# A nanobody against Terrisporobacter hemerythrin

The target is hemerythrin from Terrisporobacter, possibly a single domain of it: MSGIELLMTEHKYVSRMLVVMRNACLNFMDNKKIDYDDFTKMIDFVKNFADNHHHKKEEIFLFNKMVEHLGETGKNVITHGMLVEHDLGRNYMRNLEEALNKYKNGDNEAGLDIIANAISYATLLENHIHKEDNVIFNFANRSLKEDVLQVIDKECFEYEEKNSSIREENIGILNFLEEKYI

The starting binder is a 124-residue nanobody (VHH): QVQLVESGGGLVQPGGSLRLSCAASGFTVSSYAMGWFRQDPGKEREFVAALSNYYNVTAYADSVKGRFTISRDNAKNTLYLQMNNPKPEDTAVYYCARLKNSQFKLKVEEYGYWGQGTQVTVSS

The predicted pose of the binder on its target:
Amino acid sequence: MSGIELLMTEHKYVSRMLVVMRNACLNFMDNKKIDYDDFTKMIDFVKNFADNHHHKKEEIFLFNKMVEHLGETGKNVITHGMLVEHDLGRNYMRNLEEALNKYKNGDNEAGLDIIANAISYATLLENHIHKEDNVIFNFANRSLKEDVLQVIDKECFEYEEKNSSIREENIGILNFLEEKYI
Amino acid sequence: QVQLVESGGGLVQPGGSLRLSCAASGFTVSSYAMGWFRQDPGKEREFVAALSNYYNVTAYADSVKGRFTISRDNAKNTLYLQMNNPKPEDTAVYYCARLKNSQFKLKVEEYGYWGQGTQVTVSS
């Protein structure tokens, strides 16, 4: 399994969490009730797995190589596309956390912001993952030289070896929430 | 009006393969989550696999994980169940189903539209 294939496998876990987030928002709309611990777990999964584990490998090991080796096309796709979308996702999670805190403290209007930021994140990530899986990663595989791809493979799997508990913990969170929301 | 028509059932040997098809009409398969259920005589329908309409998420019963694959073809408006390495325990009537609403769920009571079923028999 290549480093890029590992990243595509991780997209499947992220996509499963997006379904959970959408169902949790639907439950909130129907019942006007929020389980704050569950939303905290969703945010923790996004921050610790989707961002600090998955996007970190993408940015440090794959995207840096694409910027270095694939000319202006690689630079533009990464700098003006993929990295901007990663930052937008971070902003949605920060806004979601803020909205949850306000709502918990009695600000009823913040409920709109909970839904808006959770669903905006889910829509962004759906489109982002589709572009990565079907366009960006294919471009990398076709255009990067084999020795560069082998370095990416090595770096990704060394990172996984060092950080396997992060993956396992967050898959556990995902499984727990799926039992409850799916 | 929503219709679901299963096909592709029949007799298969253990270790072989079979692909079930579910032709949908009255709606677009990409617009609703859909699933496959199965039923033995005298038992309740049990979940086999589901495919979400959002985020392309699949879910599988533990008994079929790694062996069965759910997919859809939007151009043909058709849902599929690829059954690889079937076992005698997989012998059942297989039903294609669509959820009543947009919330992705796996429980049988959340599904409101059903096909007629197709018999799959795995020889012992």

The site is mostly helical, running from target S15 to D30 and taking in A122, E126 and Y181, plus I182 in a loop. The binder reaches it with Y54, Y55 and V57 of CDR2 and Q103, F104, K105 and L106 of CDR3, numbered sequentially rather than by an antibody scheme.

Every structure and binding change here is a computational prediction, not an experimental observation. Each variant is built on and compared with the reference, meaning the best design up to that point.

## The two loops along the helical face

The first variant is Y55T/S102N/Q103K. Binder Y55 rests against target L18, V19, R22, A122 and E126, hydrogen bonding to R22 and, through backbone, to E126. S102 has no steady contact, while Q103 touches target N23 and L26 and hydrogen bonds to N27 and the N23 backbone. The predicted effect on binding is strongly negative. The model cannot place this variant reliably, so there are no new contacts to read. Losing the broad tyrosine surface is a plausible cause, but the three mutations cannot be separated.

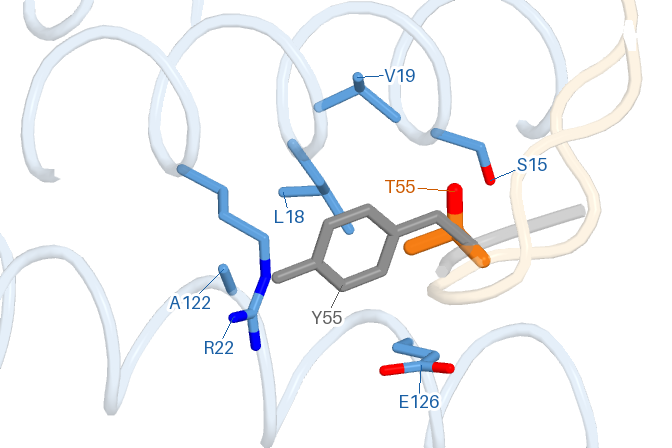
Y55T among target S15, L18, V19, R22, A122 and E126, with the old side chain gray, the new one orange and target residues blue. Throughout, dashed lines are the polar contacts of just the one model drawn; the text goes by what most predictions agree on, which may be fewer bonds.

Y54R/Q103K/L106V is also made on the starting design. Binder Y54 lies against target R22 and hydrogen bonds to it, Q103 engages N23, L26 and N27, and L106 touches I182. Carrying these mutations, the modelled complex appears more stable, and it becomes the reference. R54 forms a salt bridge with target E126, although it sits close to the like-charged R22. K103 keeps the L26 contact and the N27 hydrogen bond and adds a salt bridge to D30, while V106 still touches I182. Pairing with the target's acids probably helps, but no single mutation can take the credit.

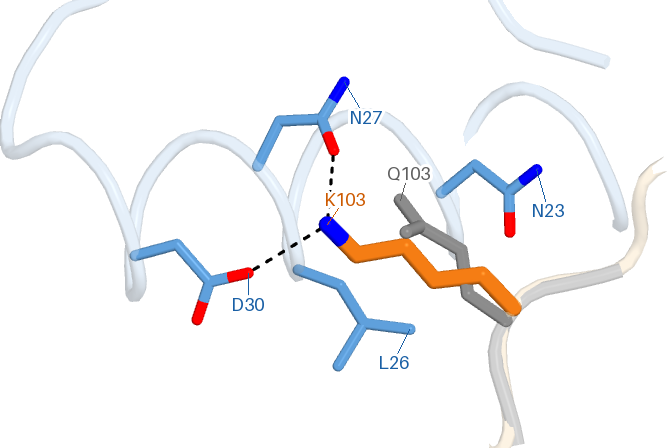
Q103K beside target N23, L26, N27 and D30.

S102D changes a binder serine that only grazes target L26. With this mutation, the binder ends up binding worse in the prediction. D102 brushes R22 and L26 without forming a salt bridge, and binder R54 loses its bridge to E126 and leans on R22. The carboxylate may pay for shedding water without gaining a proper partner.

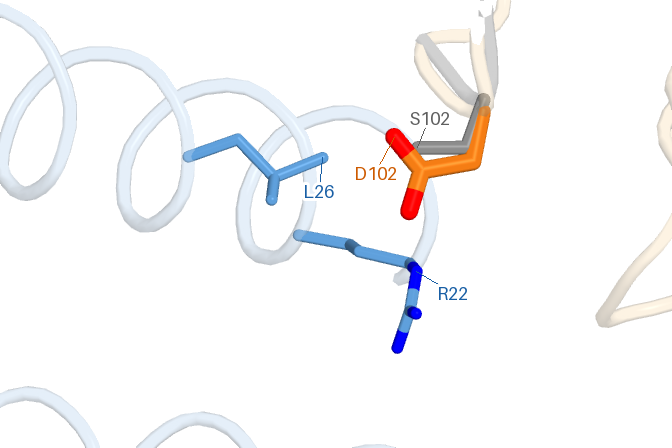
S102D near target R22 and L26.

## CDR3 against V19 and I182

V106M replaces the binder valine that sits against target I182. When it is applied, contact with the target should weaken sharply, according to the model. No dependable pose emerges. Methionine is hydrophobic too, so its extra length or flexibility may be the problem.

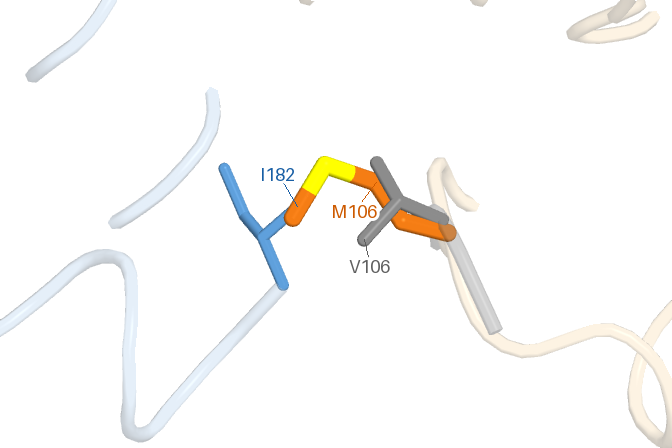
V106M beside target I182, overlaid on the reference pose.

F104V alters a binder residue that touches both target V19 and I182 and makes a backbone hydrogen bond with N23. It appears highly detrimental to predicted binding, and the binder's placement becomes uncertain. Valine is probably too short to span two hydrophobic residues from distant parts of the target chain.

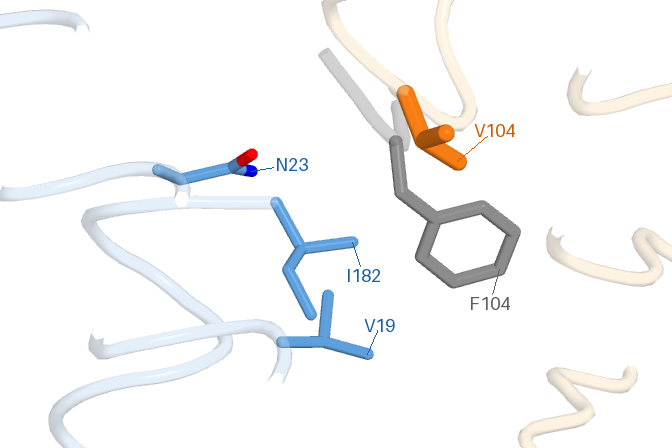
F104V with target V19, N23 and I182, overlaid on the reference pose.

F104W puts a larger ring at that same spot between target V19 and I182. It probably leaves the binder holding the target far less tightly, by the model's estimate. W104 keeps the phenylalanine's contacts, including the backbone hydrogen bond, but binder V106 comes off I182 and R54 settles against R22. The indole may crowd its neighbor away. Together with F104V, this suggests a space closely matched to phenylalanine.

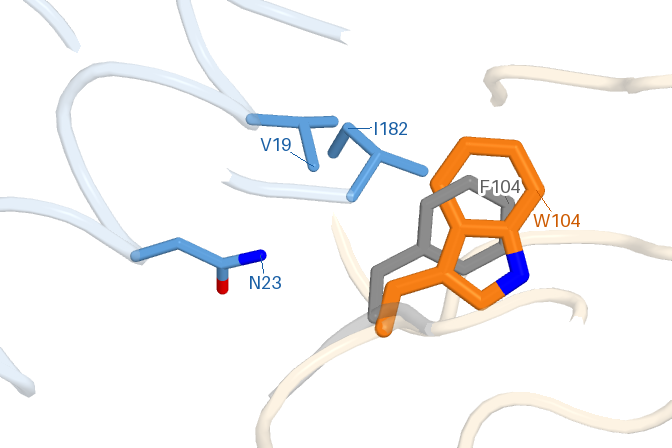
F104W among target V19, N23 and I182.

## The Y55 patch and the CDR3 loop

Y55W enlarges the binder ring that covers target L18, V19, R22, A122 and E126 and has a backbone hydrogen bond with E126. Its computed effect on binding is strongly negative. The model finds no trustworthy pose, and my inference is that the double ring is too bulky for this patch.

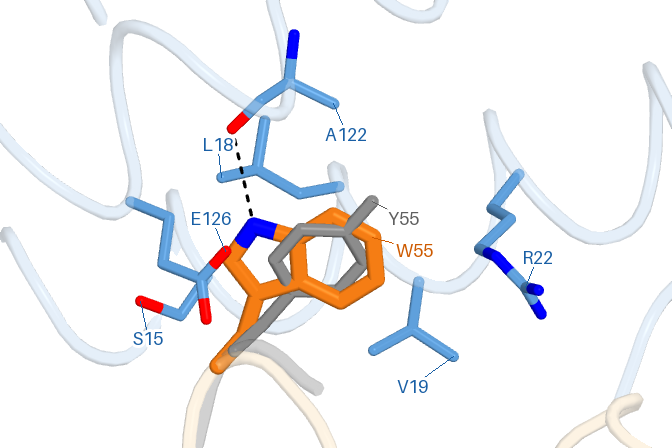
Y55W with target L18, V19, R22, A122 and E126.

N101G removes a CDR3 side chain that has no steady contact with the target. Carrying it, the complex is predicted to be more stable than the reference, so the glycine is carried forward. G101 makes no steady contact either, but binder K103 now also lies along target N23 and N27, and R54 rests against R22. Glycine allows backbone angles that other residues find costly, which may let the loop seat itself more closely.

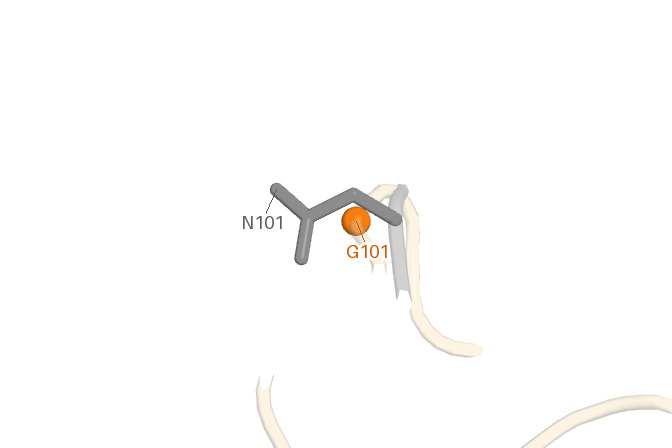
N101G in the binder, with no target residue close enough to draw.

Y55T/V57T/F104Y touches both loops. Binder Y55 covers the patch from target L18 to E126, V57 lies against S15, R16 and V19, and F104 spans V19 and I182. This time the binder is expected to end up binding far worse, and it has no reliable pose. All three original residues touch V19, so the variant shrinks or adds polarity to much of what covers that valine. Which mutation matters most is unresolved.

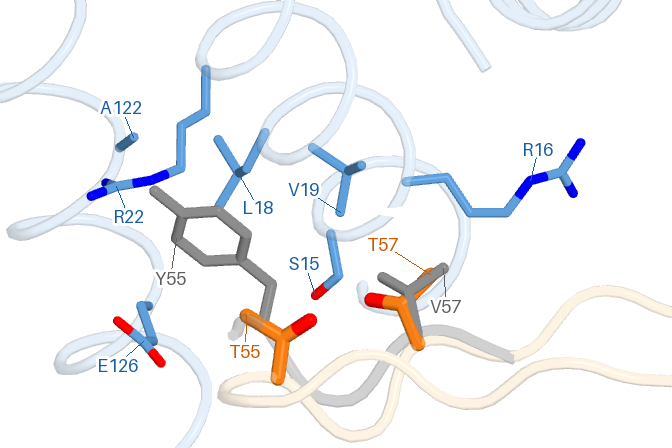
Y55T/V57T near target S15, R16, L18, V19, R22, A122 and E126, overlaid on the reference pose.

Y55R swaps out the tyrosine that lies over target L18, V19 and A122 and hydrogen bonds with R22 and E126. When it is applied, the modelled contact with the target weakens severely, and no credible pose remains. E126 might look like a partner for arginine, but the charge would probably land on a partly hydrophobic patch, near both target R22 and binder R54.

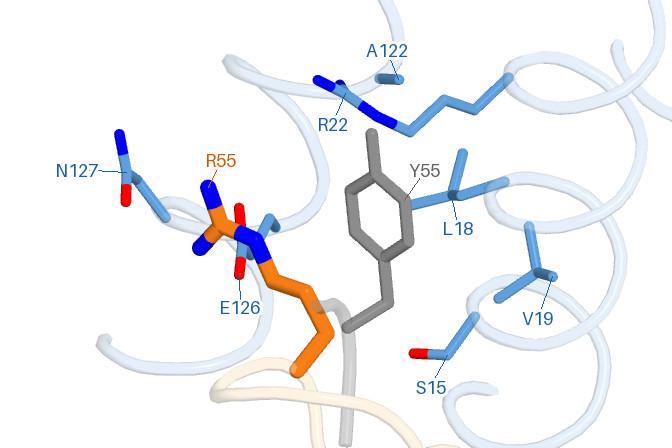
Y55R near target L18, V19, R22, A122, E126 and N127, overlaid on the reference pose.

V106W replaces the binder's small contact with target I182 by the largest side chain available. It appears very detrimental to binding in the calculation. W106 still touches I182 and gains no other partner, so the contacts do not explain the drop. Given the methionine result, a compact side chain seems to suit this position.

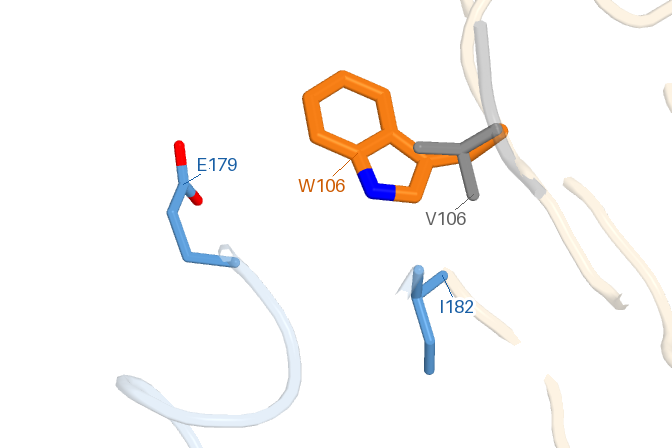
V106W beside target E179 and I182.

Y55H puts a smaller, more polar ring where the binder tyrosine meets target L18, V19, R22, A122 and E126. The prediction is that it leaves the binder gripping less tightly, though the loss is milder than with tryptophan or arginine. H55 keeps most of the contacts and adds a hydrogen bond to E126, but no longer lies against R22, only hydrogen bonding to it. The extra bond probably fails to repay the reduced hydrophobic cover.

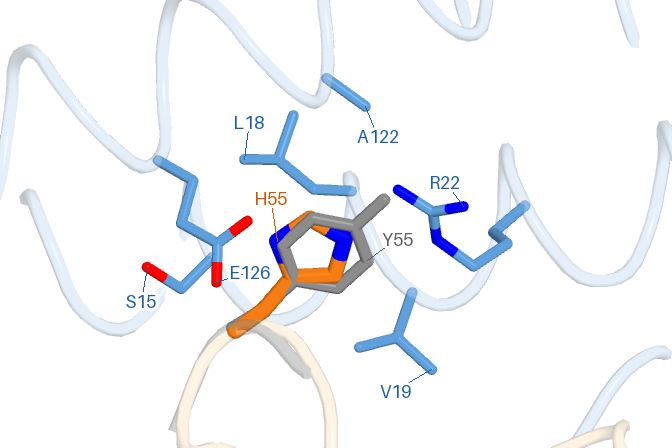
H55 from Y55H among target L18, V19, R22, A122 and E126.

## Around V19 and R22

S52Y changes a CDR2 serine with no steady target contact. The predicted effect on binding is positive, and this variant takes over as the reference. Y52 reaches target V19, joining binder Y55, V57 and F104 around it. The ring likely buries hydrophobic surface that serine is too short to reach.

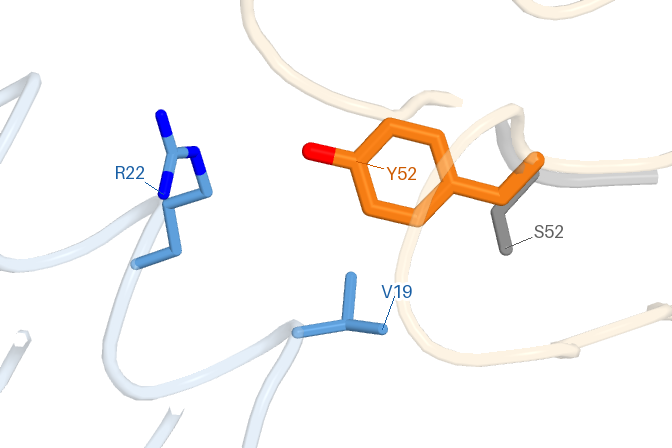
S52Y near target V19 and R22.

In Y52N/R54Y/F104I, the outgoing binder residues are Y52 on target V19, R54 against R22, and F104 across V19 and I182. Carrying this set, the computed complex appears far less stable than the reference, and its pose is uncertain. Position 54 merely returns to its starting residue, so I suspect the loss of two rings from V19, though the variant does not isolate that.

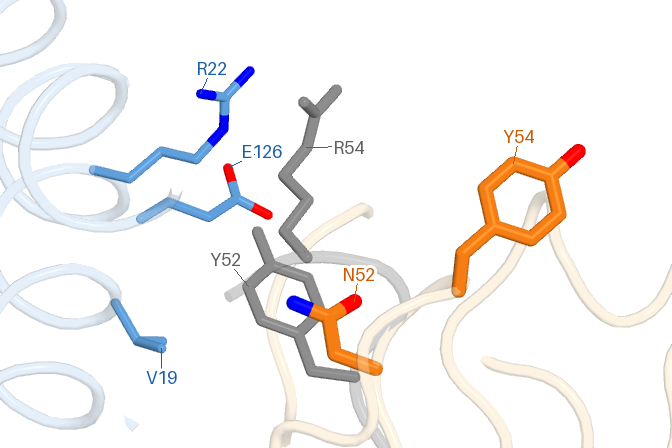
Y52N/R54Y near target V19, R22 and E126, overlaid on the reference pose.

Y55P replaces the binder's ring over target L18, V19, R22, A122 and E126, where it also hydrogen bonds with R22 and E126. Here the binder ends up binding much worse, as modelled. P55 touches S15, L18, V19 and E126 but loses R22, A122 and the hydrogen bonds, and binder R54 no longer rests on R22. Proline has no backbone NH and restricts the chain, so it may distort CDR2 as well as covering less surface.

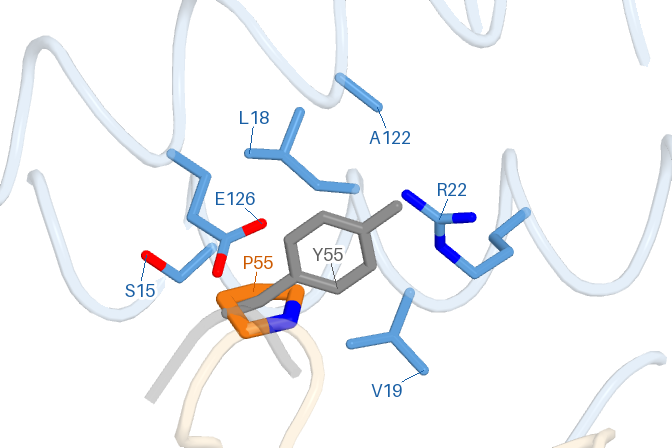
Y55P among target S15, L18, V19, R22, A122 and E126.

Y55I trades the same tyrosine, with the same contacts, for a branched aliphatic side chain. When it is applied, predicted contact with the target should persist about as strongly as before, and the reference keeps Y55. I55 touches target S15, V19 and E126 without the tyrosine's hydrogen bonds, while binder R54 gains contact with E126. Neither the ring nor those bonds seem indispensable, then. The pattern at position 55 is better explained by a need for enough hydrophobic bulk, without overfilling the space or constraining the backbone.

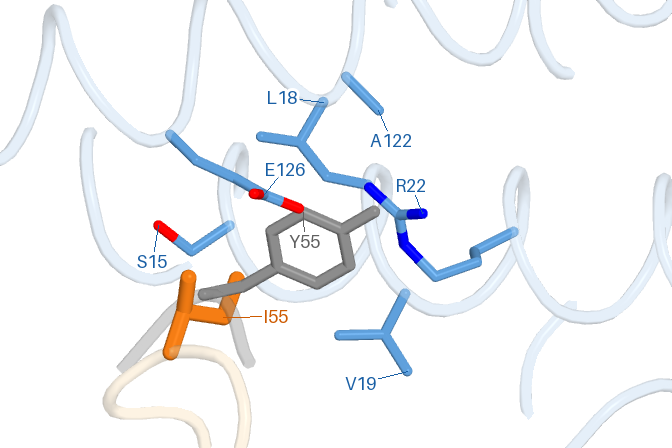
Y55I among target S15, L18, V19, R22, A122 and E126.

Y52L/S102G/K103Q alters binder Y52 on target V19, S102 at the edge of L26, and K103, which lies along N23, L26 and N27, hydrogen bonds to N27 and pairs with D30. The combination appears strongly detrimental to predicted binding, and the model cannot settle on a pose. Glutamine cannot form the D30 salt bridge, leucine may cover V19 less well, and a second consecutive glycine may loosen CDR3 too much. Any of these could contribute.

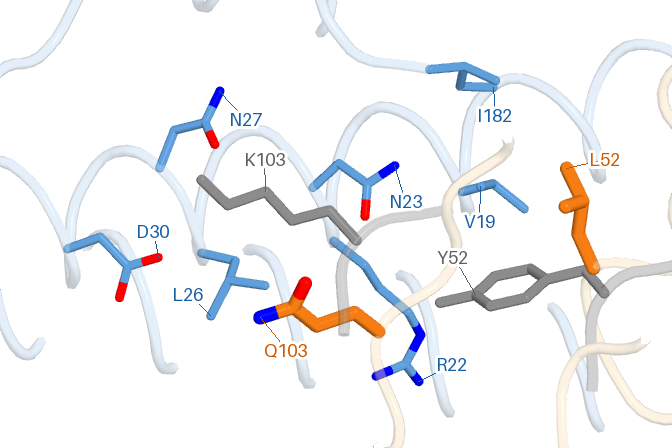
Y52L/K103Q near target V19, R22, N23, L26, N27, D30 and I182.

## The resulting interface

The best design overall carries S52Y/Y54R/N101G/Q103K/L106V. It is predicted to bind far better than the start, and its interface is modelled with confidence.

Its sequence is: QVQLVESGGGLVQPGGSLRLSCAASGFTVSSYAMGWFRQDPGKEREFVAALYNRYNVTAYADSVKGRFTISRDNAKNTLYLQMNNPKPEDTAVYYCARLKGSKFKVKVEEYGYWGQGTQVTVSS

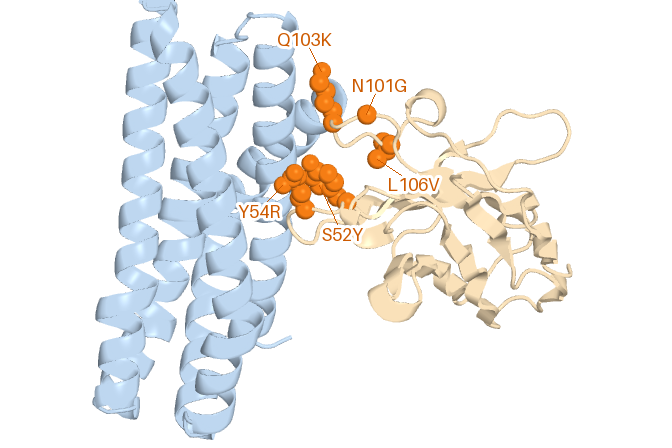
The final complex, with the target pale blue, the binder pale orange and the side chains that differ from the start as orange spheres.

## What this target wants

The predictions favor hydrophobic cover over target V19, supplied by binder Y52, Y55, V57 and F104. Position 104 also reaches target I182 and does best as phenylalanine, with both valine and tryptophan scoring as large losses. Position 55 accepts tyrosine or isoleucine. At 106 the favored residue is compact, with valine well ahead of methionine or tryptophan. Binder K105, never varied, also touches I182 and hydrogen bonds to the Y181 backbone.

On the polar side, the favored design has K103 engaging target N27 and D30, with G101 apparently helping the loop to seat. R54 is carried along too, but its benefit is never isolated, and in the final model it rests against R22 without the earlier salt bridge to E126.

The predictions argue against aspartate at 102, against tryptophan, arginine, proline or histidine at 55, and against assuming that a bigger hydrophobe is better. Added bulk helps at position 52, where it makes a new contact, while enlarging the residues already in contact at 55, 104 and 106 is predicted to weaken binding considerably.